Designing a nanobody against thioredoxin

The target, thioredoxin: MPSPIQVTDFSFEKEVVNSEKLVLVDFWAPWCGPCRMISPVIDELAQEYVEQVKIVKINTDENPSISAEYGIRSIPTLMLFKDGKRVDTVIGAVPKSTLTNALKKYL

The starting nanobody, numbered sequentially along its chain: QVQLVESGGGLVQPGGRLRLSCAASGFTSPILVAQWYRQSPGTERELVAAISIERGTADYGDSVKGRFTISRDNAKTTVYLEMNSLKPEDTATYYCSAIDEEGKYWGRGTQVTVSS

The predicted pose of the binder on its target:
Amino acid sequence: MPSPIQVTDFSFEKEVVNSEKLVLVDFWAPWCGPCRMISPVIDELAQEYVEQVKIVKINTDENPSISAEYGIRSIPTLMLFKDGKRVDTVIGAVPKSTLTNALKKYL
Amino acid sequence: QVQLVESGGGLVQPGGRLRLSCAASGFTSPILVAQWYRQSPGTERELVAAISIERGTADYGDSVKGRFTISRDNAKTTVYLEMNSLKPEDTATYYCSAIDEEGKYWGRGTQVTVSS
Repeated sequence: MPSPIQVTDFSFEKEVVNSEKLVLVDFWAPWCGPCRMISPVIDELAQEYVEQVKIVKINTDENPSISAEYGIRSIPTLMLFKDGKRVDTVIGAVPKSTLTNALKKYL
Repeated sequence: QVQLVESGGGLVQPGGRLRLSCAASGFTSPILVAQWYRQSPGTERELVAAISIERGTADYGDSVKGRFTISRDNAKTTVYLEMNSLKPEDTATYYCSAIDEEGKYWGRGTQVTVSS
């Protein structure tokens, strides 16, 4: 039942920067095939880590400000935020184990 | 030196209109995104509107959607905020911001006051 939270340029600070939990941010766009391929993995992580990690998605086509601010050059890009700071970045459609290993580093 | 200079603020009655301008100079890399923020005394600065300079795609905060329009000129050196149907709640200092590959830059702000 838990699913990733959709965020915008206008909600990013509240949902990501001000979060007390570790946050995984999925930068994606509807035209991005690899983004669609990892979407089920992101959904699985949202369920598996529901109490430990906040998982959010931001559509880069509709939200240009945050993408520019964090220097997103390609999608999918997955960023980890802890205590309001970016602590890690994973670029591309990677296996689930790559993402779970990244999450475990900061839990 | 990078500079962002806002102009066009002033005193206007409710229901009125203003057009803000933000002149950008000194950038050595292309501007990627331009933004308008506003801040009233006692509040946090809030994002009002943003535009992708290359694509022309714009987004807006809920409180201004349908009333404000962000745009840029053909040379991509001036950014505008057209404000229609102004309300007393729109009273604030309005700041222009721009992002390039090197960082985020701010103007000094221009005052907009909506009062009868």

Every structure and every effect on binding described here is computed, not measured.

1. Q: Ile99, in the binder's CDR3 loop, rests against target Ala68 and Glu69. Does p.Ile99Ser hurt predicted binding? A: Yes, badly, and the starting design remains our reference. No reliable binding pose emerges. Serine is small and polar, so in this setting it probably leaves bare a patch of target helix that isoleucine covers.

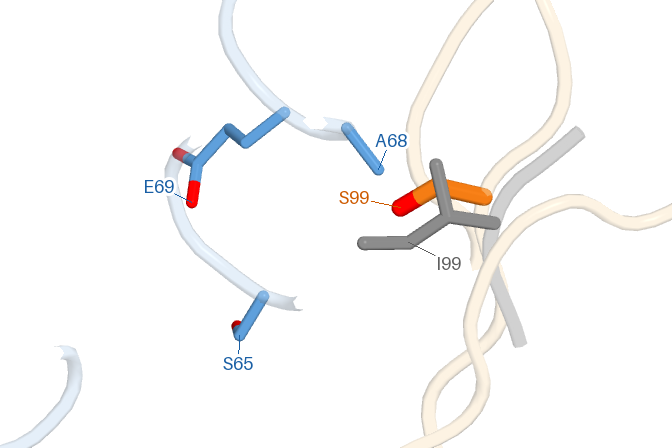
The p.Ile99Ser change, with the old side chain in gray, the new one in orange, and target Ser65, Ala68 and Glu69 in blue. These views use one predicted model apiece and draw its polar contacts as dashes; the text follows the consensus of the predictions, so the two can differ.

2. Q: Val33, in CDR1, sits against target Pro64 and Ala68. If p.Val33Phe were the only difference from the reference, would binding remain the same? A: No, it is predicted to fall sharply. The binder cannot be placed with confidence, perhaps because a phenyl ring needs more room than there is beside the helix.

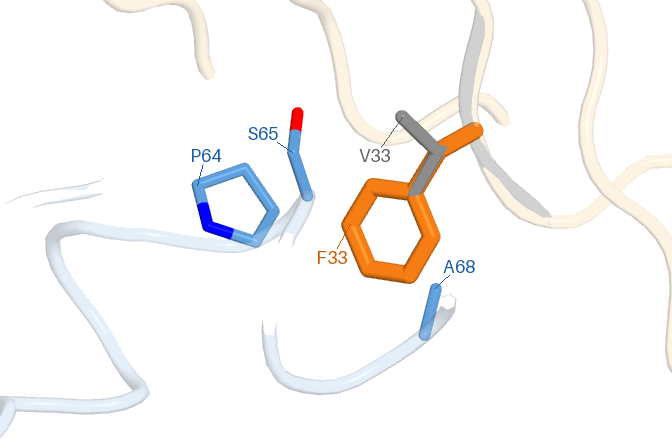
The p.Val33Phe change, overlaid on the earlier pose, near target Pro64, Ser65 and Ala68.

3. Q: Binder Val33 and Ile99 together cover target Pro64, Ala68 and Glu69, while Ala50 in CDR2 grazes target Ser65. Do p.Val33Ile, p.Ala50Gly and p.Ile99Val give better affinity than the reference has? A: No, much poorer predicted affinity, with no dependable pose. Each change adds or removes just one carbon, but together they may spoil a close fit.

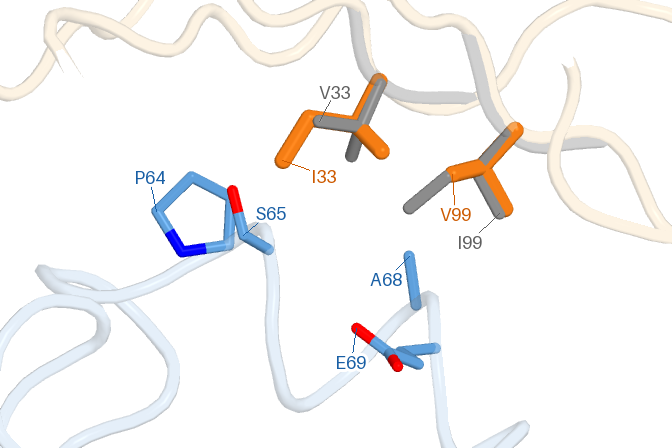
The p.Ile99Val and p.Val33Ile changes, overlaid on the earlier pose, near target Pro64, Ala68 and Glu69.

4. Q: Leu32, in CDR1, makes no consistent contact with the target. Say we introduce p.Leu32Pro: gain, loss, or no real change? A: A predicted loss, and the pose becomes uncertain. Direct contacts do not explain this. Proline restricts the backbone and might distort the loop that carries Val33.

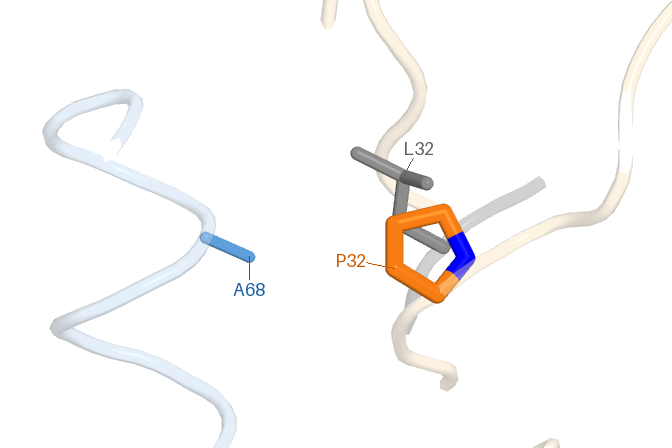
The p.Leu32Pro change near target Ala68.

5. Q: Ser52, in CDR2, brushes target Pro64, and binder Ile99 lies on target Ala68 and Glu69. Is p.Ser52Asn with p.Ile99Ser favourable or unfavourable? A: Strongly unfavourable in the prediction, with no convincing pose. Ser99 alone already does poorly in this background, and the larger amide of Asn52 evidently fails to compensate.

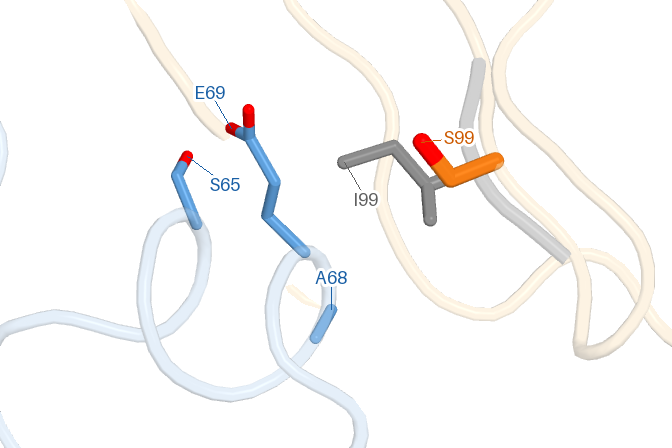
The p.Ile99Ser change, overlaid on the earlier pose, near target Ser65, Ala68 and Glu69.

6. Q: Arg55, in CDR2, forms a salt bridge with target Asp61. What would you expect p.Arg55Lys to do to binding, if anything? A: Probably nothing: the prediction is about level, and the reference stays. Lysine makes the same salt bridge, which suggests that either long, positive side chain can serve here.

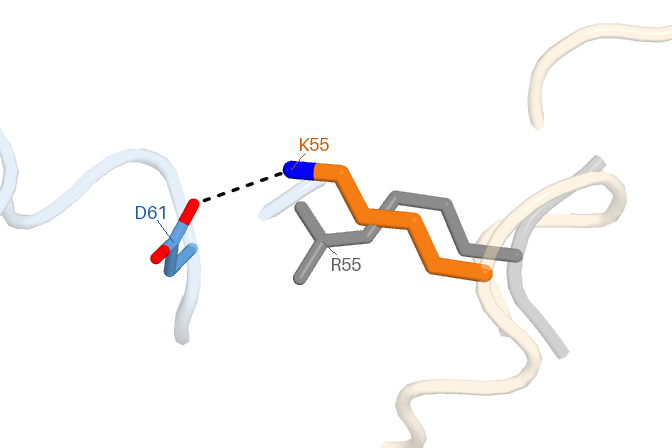
The p.Arg55Lys change near target Asp61.

7. Q: Binder Arg55 pairs with target Asp61, binder Asp59 touches target Phe10 near the like charge of Asp9, and binder Ile99 covers target Ala68 and Glu69. Do p.Arg55Leu, p.Asp59Tyr and p.Ile99Tyr hurt binding? A: Yes, predicted binding suffers greatly, and no trustworthy pose remains. Removing a salt bridge and adding bulky rings may outweigh any relief of charge repulsion.

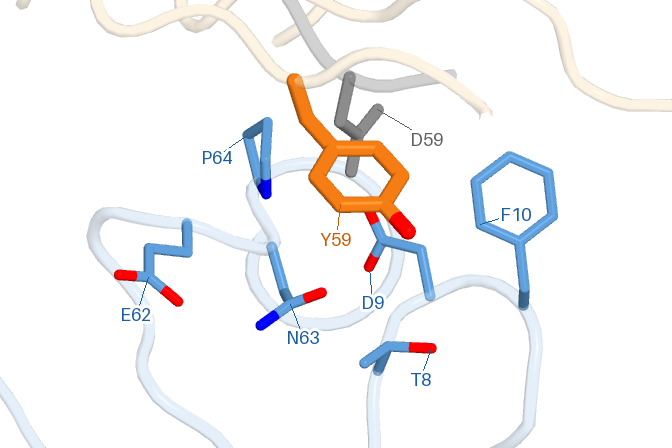
The p.Asp59Tyr change near target Asp9, Phe10 and Pro64.

8. Q: Binder Leu32 has no lasting contact, and binder Asp59 lies on target Phe10, close to Asp9. If p.Leu32Val and p.Asp59Glu were the only differences, would binding remain the same? A: No, it is predicted to increase, and this becomes the reference. Val32 grazes target Ala68. Glu59, despite the like charge, packs against target Asp9 as well as Phe10 and hydrogen-bonds to Ser65. Binder Lys104 settles against target Glu69, while Arg55 loses its salt bridge. Glutamate's longer reach may help here, though neither change is tested alone.

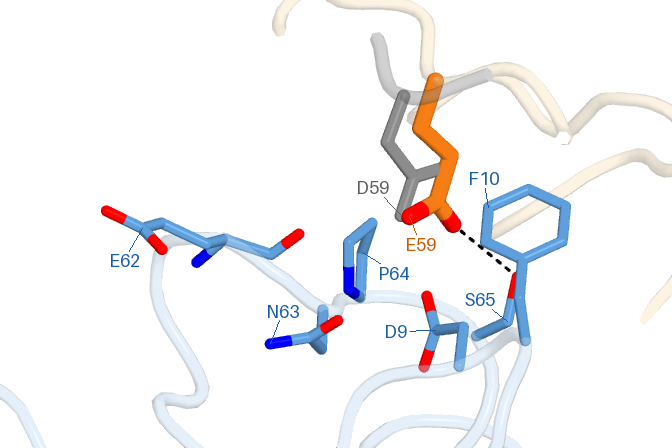
The p.Asp59Glu change near target Asp9, Phe10 and Ser65.

9. Q: Binder Val32 grazes target Ala68, binder Glu59 reaches target Asp9, Phe10 and Ser65, and binder Ile99 covers target Ala68 and Glu69. Do p.Val32Leu, p.Glu59Asp and p.Ile99Leu give better affinity? A: No, far poorer predicted affinity, without a reliable pose. This undoes the previous step, and leucine's different branching may also fit the helix less well.

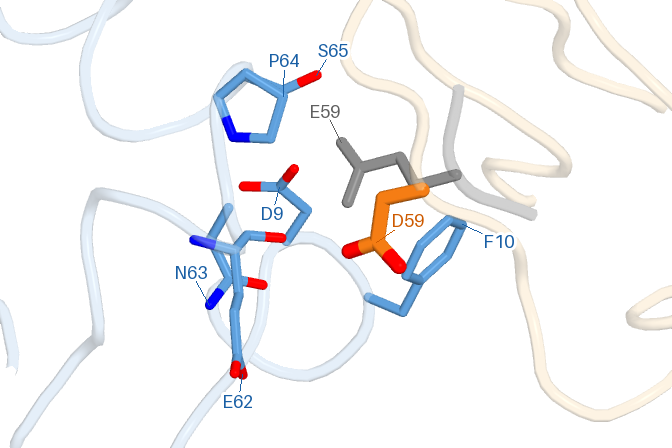
The p.Glu59Asp change near target Asp9, Phe10 and Ser65.

10. Q: Binder Arg55 now only skims target Asp61, while binder Glu59 contacts target Asp9, Phe10 and Ser65. Say we introduce p.Arg55Gly and p.Glu59Met: gain, loss, or no real change? A: A computed loss. Gly55 has no stable contact, and Met59 lies against target Phe10 and Pro64 without the hydrogen bond to Ser65. That missing bond, or a loop loosened by glycine, could be responsible.

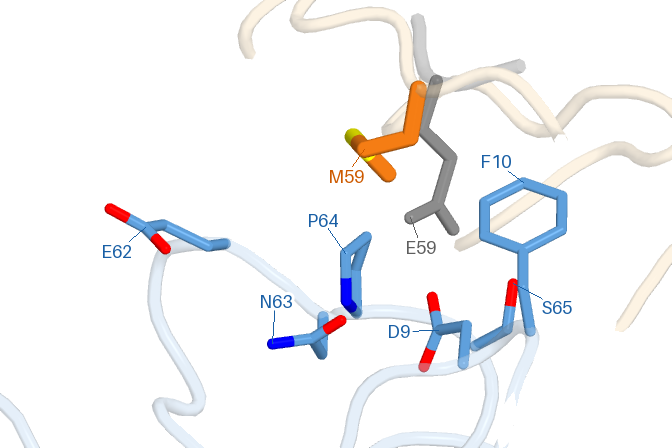
The p.Glu59Met change near target Phe10, Pro64 and Ser65.

11. Q: Binder Ala50 and Arg55 make only glancing contact with target Ser65 and Asp61, respectively. Is p.Ala50Gly with p.Arg55Ile favourable or unfavourable? A: Very unfavourable as modelled, and the pose is unresolved. Such light contacts hardly explain the drop, so the changes may instead disturb the shape of CDR2.

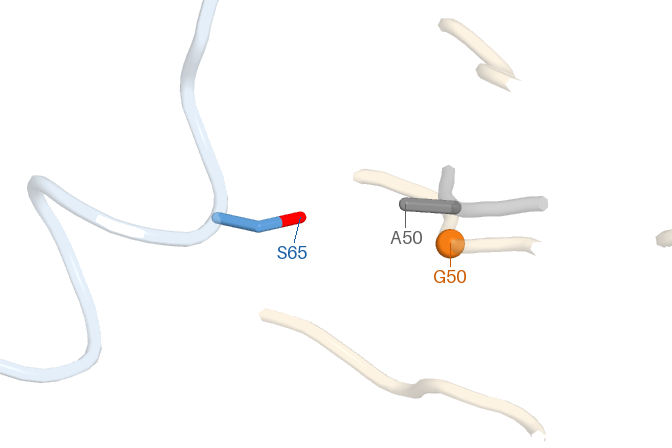
The p.Ala50Gly change near target Ser65.

12. Q: Binder Ala50 only just reaches target Ser65. What would you expect p.Ala50Tyr to do to binding, if anything? A: Probably strengthen it: the prediction improves, and this becomes the reference. Tyr50 hydrogen-bonds to target Asp9 and nestles against Asp9, Phe10, Pro64 and Ser65. Its ring likely fills vacant space while its hydroxyl satisfies the acid. Elsewhere, binder Arg45 gains a salt bridge to target Glu13, binder Arg55 bonds to the backbone of target Thr60, and binder Ser52 takes over from Val33 on target Pro64. Binder Glu44 and Glu59 no longer sit close to like charges.

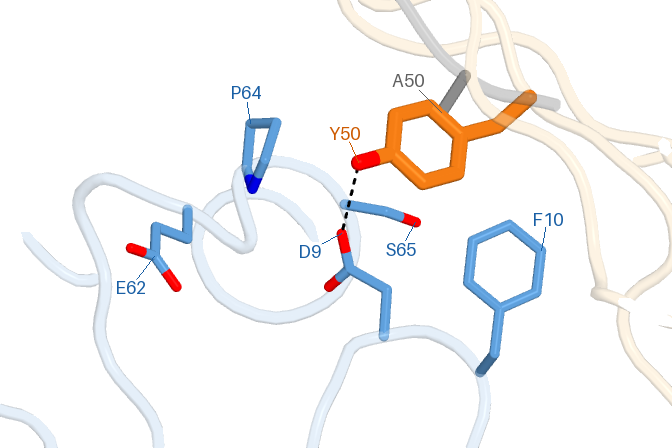
The p.Ala50Tyr change near target Asp9, Phe10, Pro64 and Ser65.

13. Q: Binder Ser52 rests on target Pro64, and binder Ile99 on target Ala68 and Glu69. Do p.Ser52Thr and p.Ile99Ser hurt binding? A: Yes, the predicted damage is large. Thr52 stays on Pro64, but Ser99 scarcely reaches Glu69. Although binder Val33 picks up Ala68, binder Arg55 loses contact with Pro64 and its hydrogen bonds to the backbone of target Thr60 and Asp61. Thinner packing around position 99 may contribute.

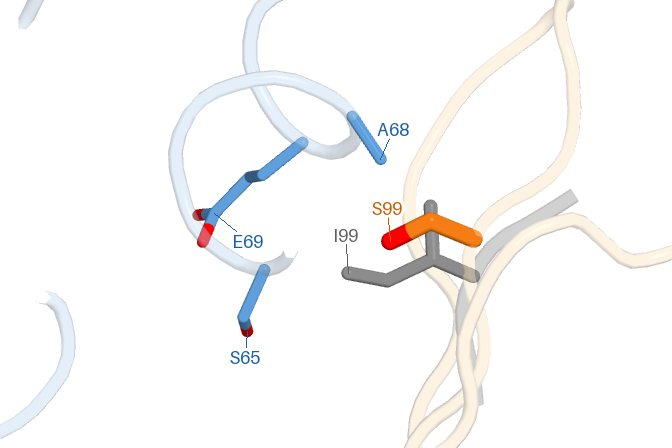
The p.Ile99Ser change near target Ser65, Ala68 and Glu69.

14. Q: Binder Val33 meets target Ser65, and binder Ser52 meets target Pro64. If p.Val33Thr and p.Ser52Tyr were the only differences, would binding remain the same? A: No, it is predicted to drop steeply, with no credible pose. Tyrosine may crowd the proline, or threonine may bury a hydroxyl without a partner.

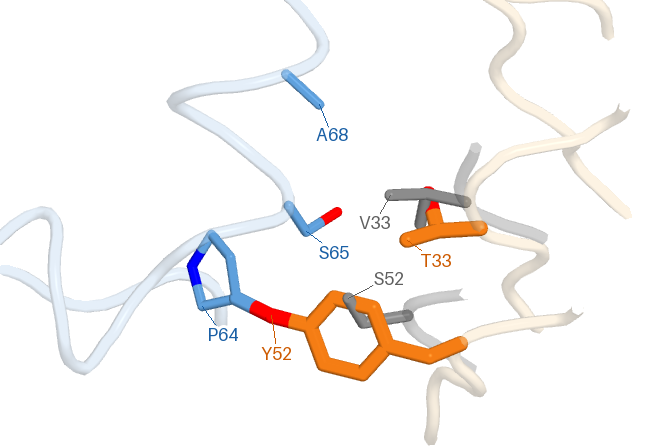
The p.Ser52Tyr and p.Val33Thr changes near target Pro64, Ser65 and Ala68.

15. Q: Binder Glu59 leans on target Phe10, and binder Ile99 on target Ala68 and Glu69. Do p.Glu59Asp and p.Ile99Ser give better affinity than the reference has? A: No, much poorer computed affinity, and the binder's placement is uncertain. Shortening both side chains plausibly removes packing that nothing in this variant replaces.

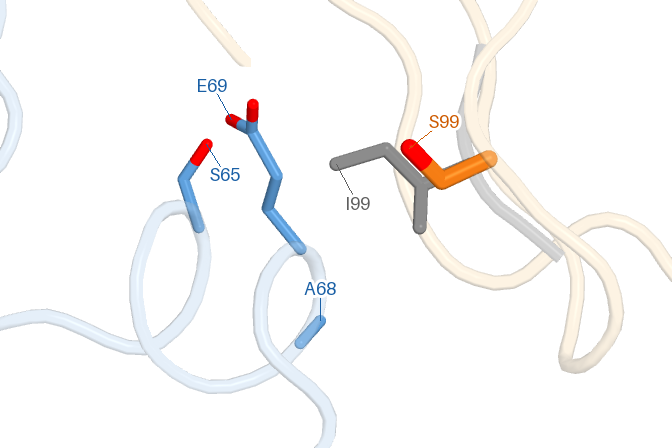
The p.Ile99Ser change, overlaid on the earlier pose, near target Ser65, Ala68 and Glu69.

16. Q: Binder Ser52 touches target Pro64, binder Glu59 touches target Phe10, and binder Ile99 touches target Ala68 and Glu69. Say we introduce p.Ser52Thr, p.Glu59Asp and p.Ile99Ser: gain, loss, or no real change? A: A predicted gain, and this becomes the reference. Thr52 and Asp59 keep those partners, and Ser99 fits against Glu69. Binder Val32 and Val33 close onto Ala68, with Val33 also reaching Glu69. Binder Arg55 loses its bonds to the target backbone, and binder Glu44 its bond to target Asn18. The valines may be taking over isoleucine's job. Since steps 13 and 15 each contain part of this set, the benefit appears to depend on the combination, for reasons the contacts do not fully reveal.

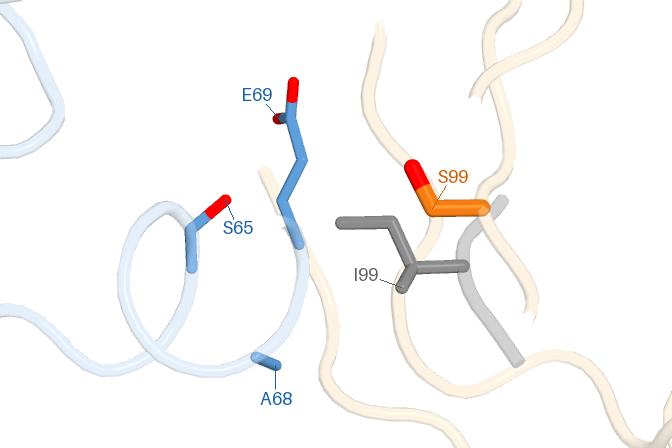
The p.Ile99Ser change near target Ser65, Ala68 and Glu69.

17. Q: Binder Tyr50 bonds to target Asp9 and also spans Phe10, Pro64 and Ser65, while binder Asp59 rests on target Phe10. Is p.Tyr50Met with p.Asp59Gly favourable or unfavourable? A: Highly unfavourable, by prediction. Met50 keeps only Pro64 and Ser65, and Gly59 hardly reaches Phe10. The likely cost is the loosened hold on target Asp9 and Phe10, to which both changes may contribute.

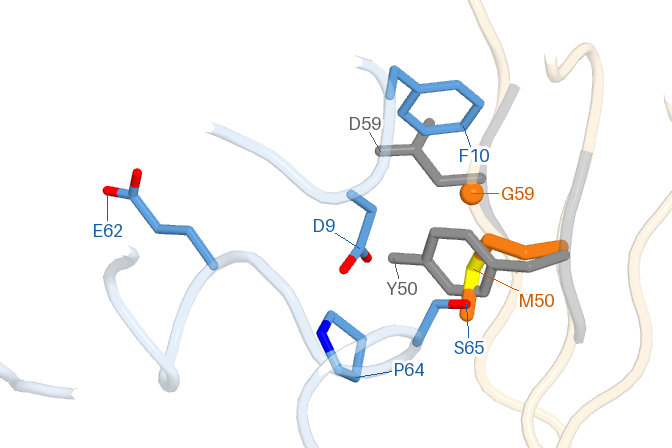
The p.Tyr50Met and p.Asp59Gly changes near target Asp9, Phe10, Pro64 and Ser65.

18. Q: Binder Val33 covers target Ser65, Ala68 and Glu69, binder Gln35 hydrogen-bonds to Ser65 and Glu69, and binder Lys104 lies against Glu69 in a salt bridge. What would you expect from p.Val33Leu, p.Gln35Gly and p.Lys104Arg? A: Probably much weaker binding, according to the prediction. Arg104 keeps Glu69 and adds a salt bridge to target Glu13, but Leu33 retains only Ser65, and Gly35 makes no steady contact. Binder Val32 and Ser99 lose their packing too. An extra charge pair apparently cannot repay the lost hydrogen bonds and close fit.

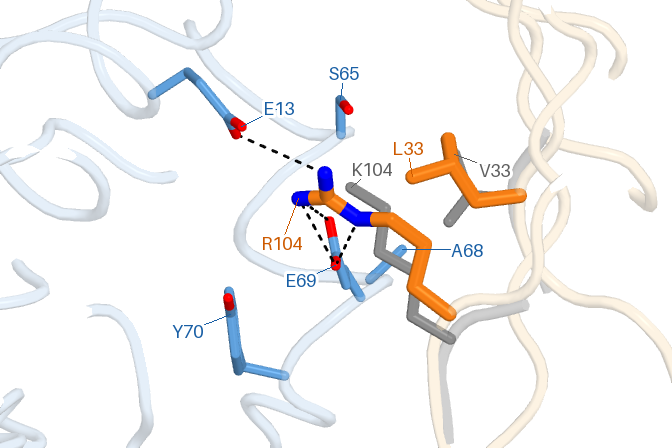
The p.Val33Leu and p.Lys104Arg changes near target Glu13, Ser65, Ala68 and Glu69.

The best design overall comes from step 16 and is predicted to bind far better than the start, with a confidently modelled interface. It carries p.Leu32Val, p.Ala50Tyr, p.Ser52Thr and p.Ile99Ser, with position 59 back at aspartate.

Its sequence: QVQLVESGGGLVQPGGRLRLSCAASGFTSPIVVAQWYRQSPGTERELVAYITIERGTADYGDSVKGRFTISRDNAKTTVYLEMNSLKPEDTATYYCSASDEEGKYWGRGTQVTVSS

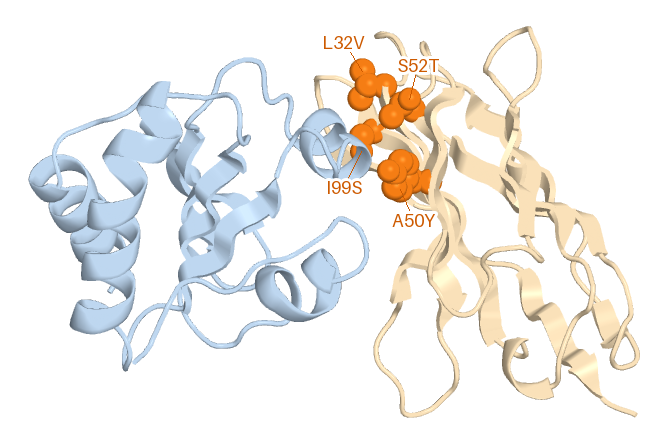
The final complex, with the target in pale blue, the binder in pale orange, and the side chains that differ from the start as orange spheres.

So what does thioredoxin want from this binder? The predictions favour tyrosine at position 50, the only change that helps when tested alone, bridging target Asp9 and Phe10 to Pro64 and Ser65. Beside it, binder Leu47 covers target Asp9 and Phe10, and an acidic residue at binder position 59 rests on Phe10. Along the target helix from Pro64 to Glu69, they favour compact side chains, with valines at 32 and 33 and threonine at 52, together with hydrogen bonds from Gln35. Positive charges at binder positions 45 and 104 meet target Glu13 and Glu69. Position 99 does best with isoleucine, except that serine works when Thr52 and Asp59 both accompany it in the Tyr50 design.

The predictions disfavour proline at 32 and phenylalanine at 33. Variants with tyrosine at 52 or 99, or glycine at 35, 50, 55 or 59, also fare poorly, although those changes always come with others. Neighbouring side chains are best judged together, because a change that lowers predicted binding in one setting can belong to an improvement in another.